# Varying a nanobody against beta-hydroxyacyl-ACP dehydratase

The target was beta-hydroxyacyl-ACP dehydratase from Gammaproteobacteria: MTVWCKTAEPFANDHPCLAGHFPGNPIVPGTLILDRVIELLEHHLTEFSINEIITAKFMQPLLPEQGFKLRAEVKPGQISFECVVDDQTITAGKLAYIESGSNL

The starting binder was a 125-residue nanobody: EVQLVESGGGVVQPGRSLRLSCAASGFTKRLYVMHWVRQAPGKGLEWIGNIVTSDFWEYNPSLKSLVTISRDDSTNTLYLQMNSLRAEDTAIYYCARSSPRGAGGIEDLVESASWGKGTLVTVSS

Computed backbone of the complex, before any changes:
Amino acid sequence: MTVWCKTAEPFANDHPCLAGHFPGNPIVPGTLILDRVIELLEHHLTEFSINEIITAKFMQPLLPEQGFKLRAEVKPGQISFECVVDDQTITAGKLAYIESGSNL
Amino acid sequence: EVQLVESGGGVVQPGRSLRLSCAASGFTKRLYVMHWVRQAPGKGLEWIGNIVTSDFWEYNPSLKSLVTISRDDSTNTLYLQMNSLRAEDTAIYYCARSSPRGAGGIEDLVESASWGKGTLVTVSS
């Protein structure tokens, strides 16, 4: 099994998605956290294409200007991940992948 | 190919509850987010919330106490449970499907999501 870690860059306070989420209380949308996780994993694992969210759990909000540590474990056909801020897991899940170039 | 069909709308008395359904079909890809959005007469679109899994969801804080979103993966059905309905909840209710990669707000949904035709809910005595 392969264990991988990366610190994700924070989302800026002026990120366009924060204005409506939520006025007076900006919180990074959970789906943007997932998008960043998928982006980081695909950048690192260039021969893999993530194609399914098997499980996912949104535990705590991420604030603007907070970075998170992404930890991932790669297994055949799936990746387990967790996003950690100050030693607390804020998001975790499992993703499925296929090798690049597969359209099936 | 993606088809989304809402149902369960109708006339309901204030203070009552209503559950809407969205039947989804035509999915061969699995990396998606489901949303409920509504549009009251003469108003713009209002995002209600989304769900990725039973443990990964977000609601519009102004509606959080009114709504619960759930899904049944065995039937590919998305649900919206609404409680303590008021006249201001009269609207057309839509389900929508988006990619996680751009589901940052209502504007992204308008441009890139698949949408159902909507189901009308009228809250009236």

The site spanned a target helix carrying Thr31, Leu34, Asp35 and Ile38, a strand region from Ile50 to Phe58, and a loop containing His21 and Phe22. All three of the nanobody's binding loops, CDR1 to CDR3, reached it. Numbering runs sequentially along each chain, without an antibody scheme.

All structures and binding outcomes here were computed, not measured. Each round was compared with the parent sequence, the best design up to that point.

## Round 1: Lys29Thr and Glu58Val

In CDR1, Lys29 had no stable contact. In CDR2, Glu58 hydrogen-bonded to target His21 and the Gly30 backbone, and lay against target Pro29 and Phe58. Changing both greatly reduced predicted binding. The variant could not be placed reliably on the target. Valine cannot make glutamate's side-chain hydrogen bonds, a plausible cause, but Lys29Thr may also have contributed.

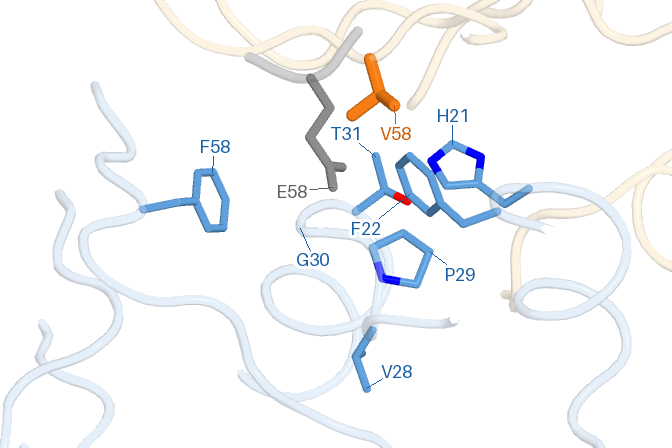
Glu58Val, with the old side chain gray, the new one orange, and target residues including His21, Gly30 and Phe58 blue. Throughout, dashed lines are the polar contacts of just the one model drawn; the discussion ignores those that don't recur across predictions.

## Round 2: Ala103Ser

The backbone of Ala103, in CDR3, hydrogen-bonded to target Thr31. Serine was predicted to bind better and joined the parent sequence. It only grazed target Cys17, but binder Arg30 gained a backbone hydrogen bond with target Ile53 as several packing contacts shifted. The benefit may have come from this resettling of the interface.

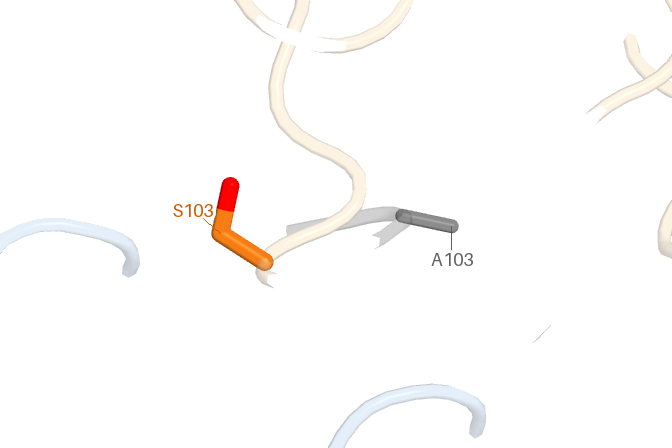
Ala103Ser, with the old binder overlaid on the new pose.

## Round 3: Gly105Thr

Gly105, also in CDR3, had no consistent partner. Threonine improved predicted binding and was carried forward. It rested against target Cys17, probably adding packing that glycine could not supply, although binder Phe56 lost touch with target Thr91.

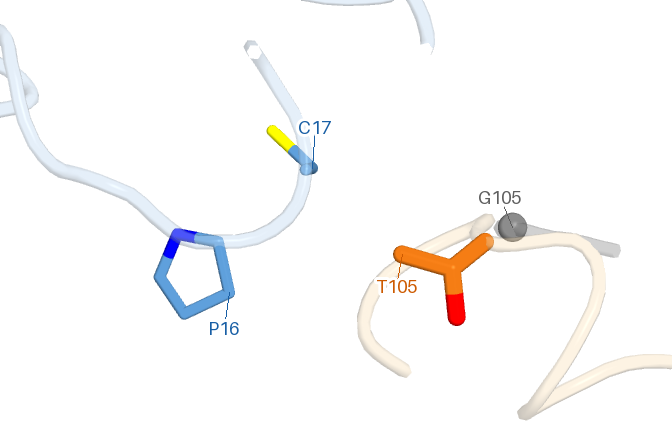
Gly105Thr beside target Pro16 and Cys17.

## Round 4: Asp55Ile

Asp55 in CDR2 lay against target Lys57 and shared a backbone hydrogen bond with target Phe58. Isoleucine was predicted to be very damaging, and no dependable pose emerged. Losing a negative charge near the lysine, or straining the backbone pairing with a branched side chain, could explain this.

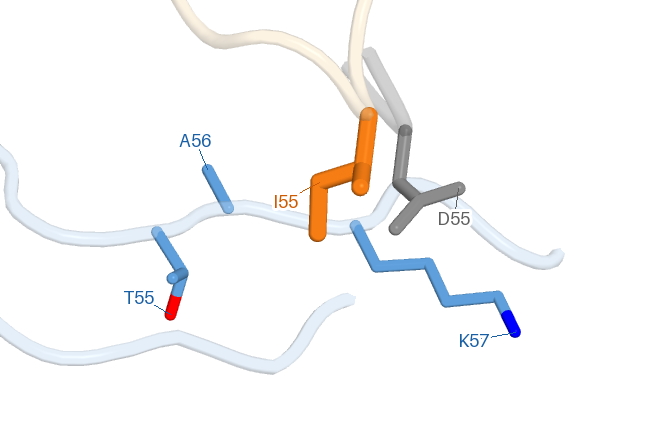
Asp55Ile with target Thr55, Ala56 and Lys57.

## Round 5: Lys29Val

In the current parent sequence, Lys29 leaned on target Glu52. The valine variant was a far poorer predicted binder. Val29 made no lasting contact, and binder Leu31 lost target Ile50 and Asn51, though binder Arg30 gained a salt bridge to target Glu52. The long, positive lysine may have helped seat CDR1 along the strand.

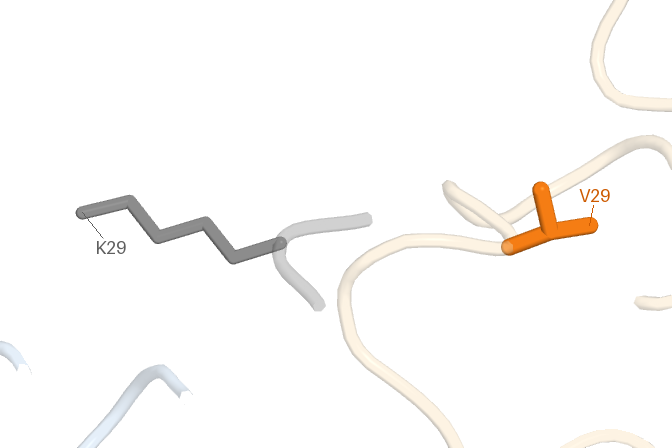
Lys29Val, with the old binder superimposed on the new pose.

## Round 6: Ser103Tyr

Binder Ser103 brushed target Cys17 and Leu32. With tyrosine, predicted binding was essentially unchanged, so serine stayed. The ring reached target His15, but lost contacts with target Ile50 and Glu39 may have offset the gain.

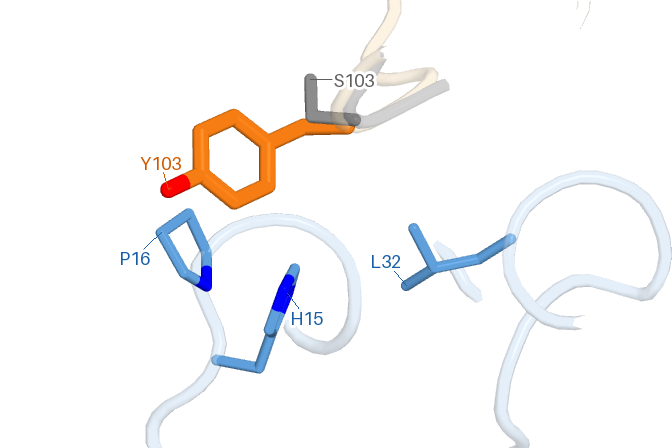
Ser103Tyr near target His15, Pro16 and Leu32.

## Round 7: Trp57Val and Thr105Asp

Trp57 in CDR2 skimmed target Phe58, while binder Thr105 sat against target Cys17. The pair was predicted to bind worse. Val57 kept its faint contact, but Asp105 only grazed target Pro16. A charged group may suit the cysteine patch poorly, although the two effects could not be separated.

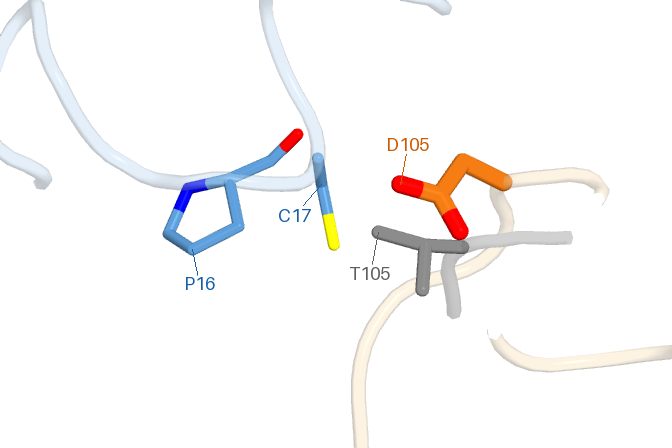
Thr105Asp beside target Pro16 and Cys17.

## Round 8: Leu31Glu and Thr105Val

Leu31 in CDR1 lay along target Ile50, Asn51, Glu52 and Ile53, and binder Thr105 met target Cys17. Predicted binding fell sharply. Val105 preserved the cysteine contact, whereas Glu31 had no stable partner. That suggests glutamate was the main problem, bringing negative charge to hydrophobic residues and the target's own Glu52.

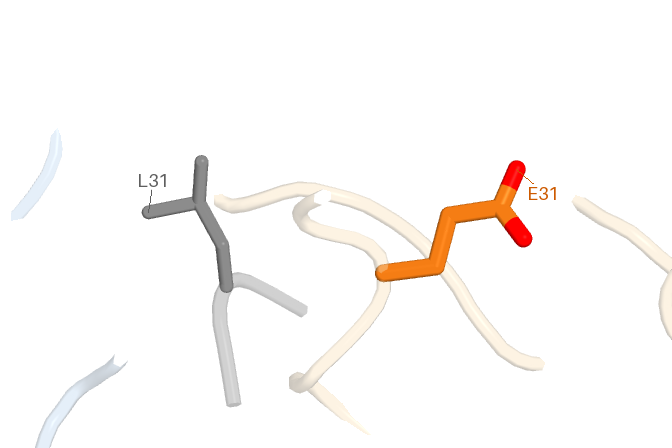
Leu31Glu, with the old binder laid over the new pose.

## Round 9: Trp57Ile

Binder Trp57, in marginal contact with target Phe58, was now changed alone. Isoleucine was predicted to be harmful. It touched the same residue just as lightly, so its own contacts do not explain the result. Neighboring Phe56 lost target Thr31, hinting that tryptophan supported the shape of CDR2.

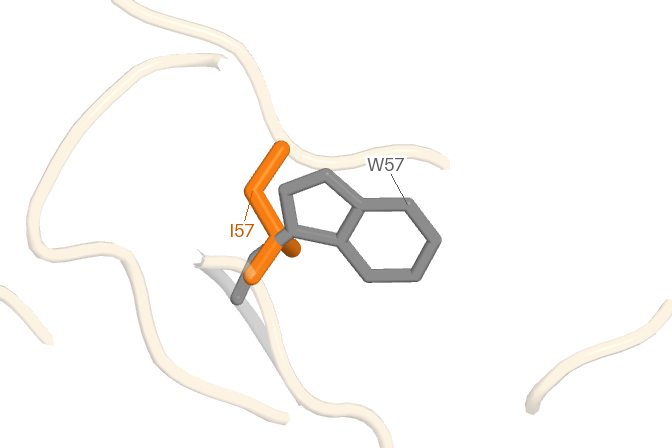
Trp57Ile in close-up.

## Round 10: Arg30Gln

Arg30 in CDR1 formed a backbone hydrogen bond with target Ile53. Glutamine reduced predicted binding, although that bond survived. Contacts elsewhere with target Thr31 and Glu39 disappeared. Arginine's positive charge may have been useful near target Glu52.

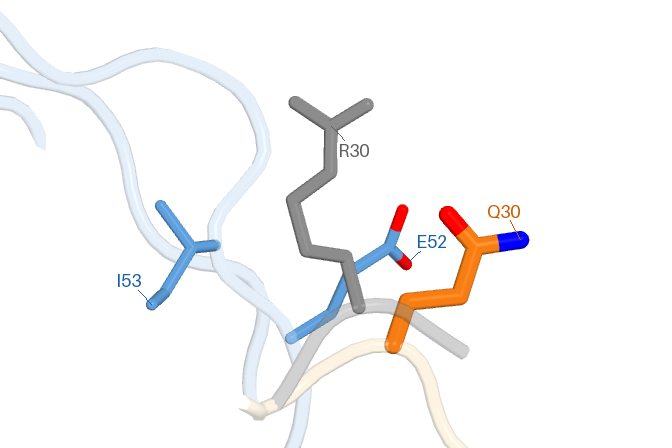
Arg30Gln with target Glu52 and Ile53.

## Round 11: Pro100Leu and Thr105Gly

In CDR3, Pro100 contacted target Ile38 and Ile53, and Thr105 contacted target Cys17. The combination was predicted to be advantageous, and both changes entered the parent sequence.

Leu100 nestled among target Thr31, Leu34, Asp35 and Ile53, and binder Ser103 gained a hydrogen bond to target Thr31. Gly105 gave up the cysteine contact, and binder Arg101 lost its salt bridge to target Glu42. Leucine plausibly filled the space between helix and strand better, though glycine's flexibility may also have helped.

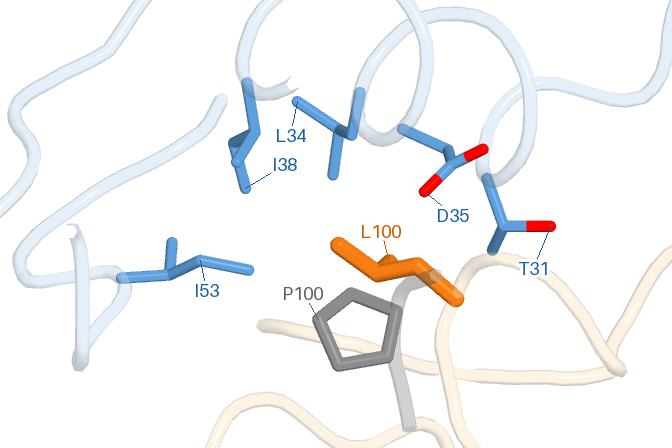
Pro100Leu among target Thr31, Leu34, Asp35, Ile38 and Ile53.

## Round 12: Leu100Gly

Binder Leu100 bridged the target helix and target Ile53. With glycine, the nanobody was predicted to bind much worse. The position lost all its stable contacts, and the hydrogen bond from binder Ser103 vanished too. This single change supports a need for hydrophobic bulk here.

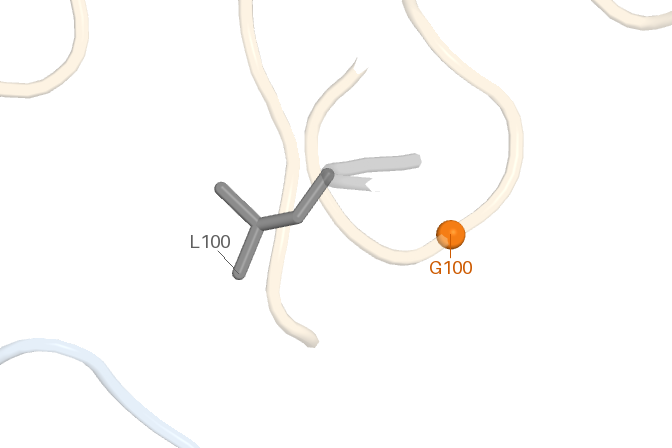
Leu100Gly, with the old binder overlaid on the new pose.

## Round 13: Asn50Thr and Tyr59Val

In CDR2, Asn50 lightly touched target Thr31, as Tyr59 did target Phe22. Together the changes were predicted to be highly damaging. Both faint contacts persisted, and only the contact of binder Phe56 with target Thr31 was lost. The contacts leave so large a drop unexplained.

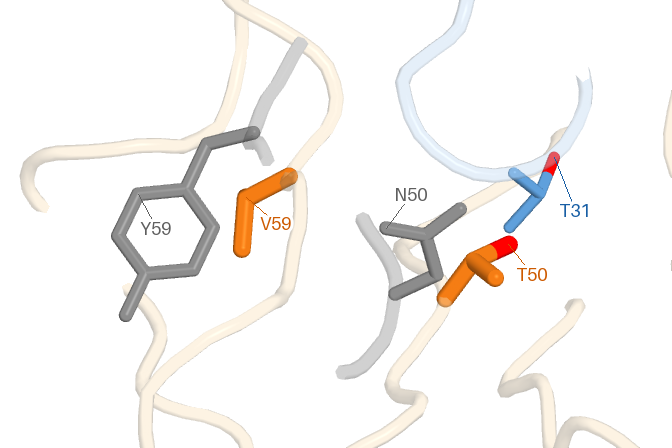
Asn50Thr and Tyr59Val with target Thr31.

## Round 14: Val52Leu and Arg101Asn

Val52 in CDR2 pressed against target Leu34 and Ile53, while Arg101 in CDR3 formed a salt bridge with target Asp35. The result was a much poorer predicted binder. Leu52 retained only target Ile53, and Asn101 merely brushed target Leu32 and Asp35. The lost charge pair, an awkward fit for the larger leucine, or both could be responsible.

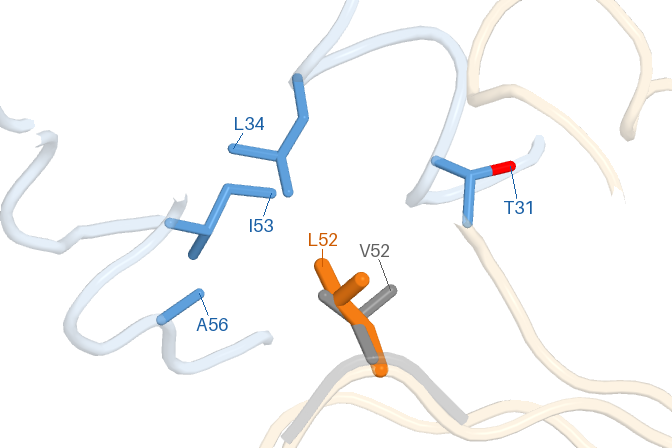
Val52Leu near target Thr31, Leu34, Ile53 and Ala56.

## Round 15: Gly104Ser

Gly104 in CDR3 was just within reach of target Cys17, Pro29 and Leu32. Serine was predicted to be tolerated, with no clear gain, and was not kept. It settled against target Cys17 and Leu32, suggesting room for a small side chain but little reward for one.

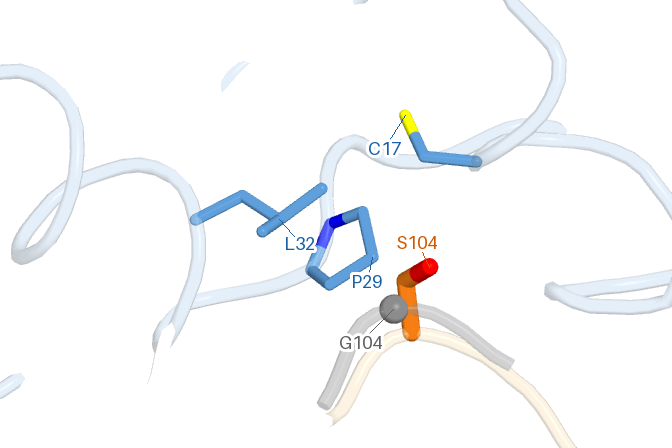
Gly104Ser with target Cys17, Pro29 and Leu32.

## Round 16: Leu100Pro and Gly104Leu

Binder Leu100 engaged target Thr31, Leu34, Asp35 and Ile53, while binder Gly104 made only glancing contacts. Predicted binding was greatly reduced. Leu104 met target Cys17 and Leu32, but Pro100 kept only target Asp35. Lost packing at position 100 would fit the earlier rounds, though crowding at 104 cannot be excluded.

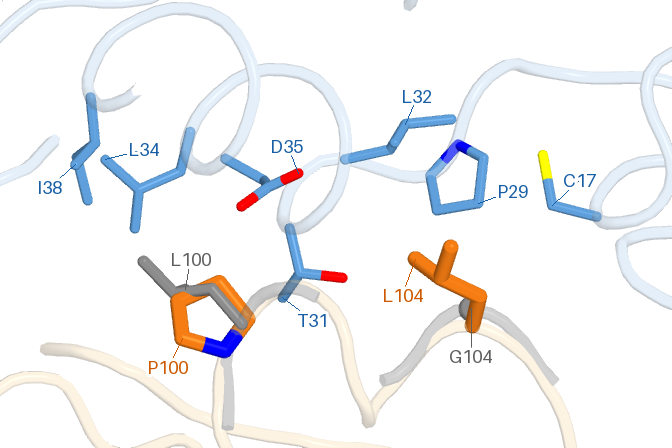
Leu100Pro and Gly104Leu with target residues including Cys17, Leu32, Leu34 and Asp35.

## Round 17: Leu31Ile

Binder Leu31 touched target Ile38 and the strand from Ile50 to Ile53. Isoleucine was predicted to be harmless but no better, so leucine remained. Ile31 held the strand contacts while losing target Ile38, suggesting that hydrophobic character mattered more than exact branching.

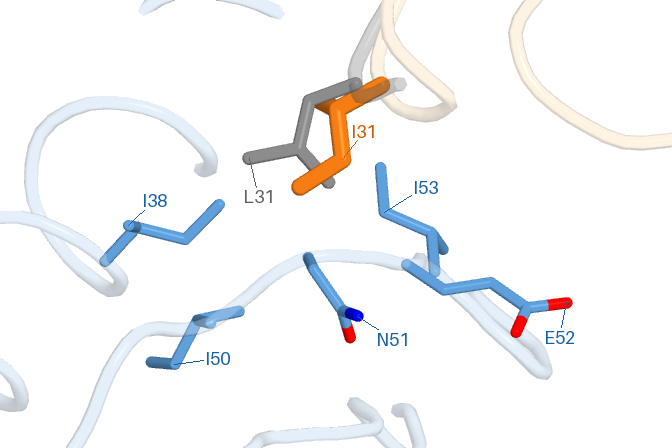
Leu31Ile beside target Ile38, Ile50, Asn51, Glu52 and Ile53.

## The best design

The top-ranked sequence came from round 11: EVQLVESGGGVVQPGRSLRLSCAASGFTKRLYVMHWVRQAPGKGLEWIGNIVTSDFWEYNPSLKSLVTISRDDSTNTLYLQMNSLRAEDTAIYYCARSSLRGSGGIEDLVESASWGKGTLVTVSS

It differed from the start by Pro100Leu and Ala103Ser, since position 105 had returned to glycine. It was predicted to bind far better than the start, with a confidently modelled interface.

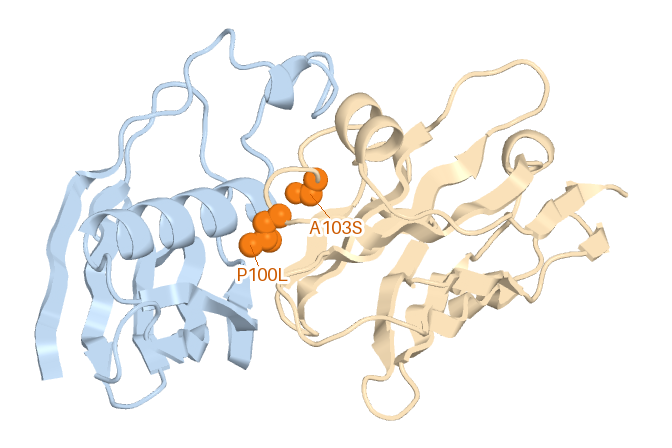
The final complex, with the target pale blue, the binder pale orange, and side chains differing from the start as orange spheres.

## What this target wants from a binder

The predictions favored hydrophobic side chains across the target's Leu34, Ile38 and Ile53: leucine or isoleucine at binder position 31, valine at 52 and leucine at 100. Binder Phe56 also spanned helix and strand, and framework Trp47 and Pro61 met target Phe22, though those three were never varied.

Around that core, the favored design paired binder Asp55 with target Lys57 and Phe58, Glu58 with target His21 and Gly30, Arg101 with target Asp35, and Ser103 with target Thr31. Positive residues were preferred at binder positions 29 and 30, near target Glu52. Positions 103 and 104 allowed some variety.

The predictions argued against removing bulk at binder position 100, putting isoleucine at 55, or shrinking Trp57 despite its slight contact. Less certainly, because the changes came in pairs, they disfavored negative charge at 31 and replacing binder Asn50, Val52, Glu58, Tyr59 or Arg101.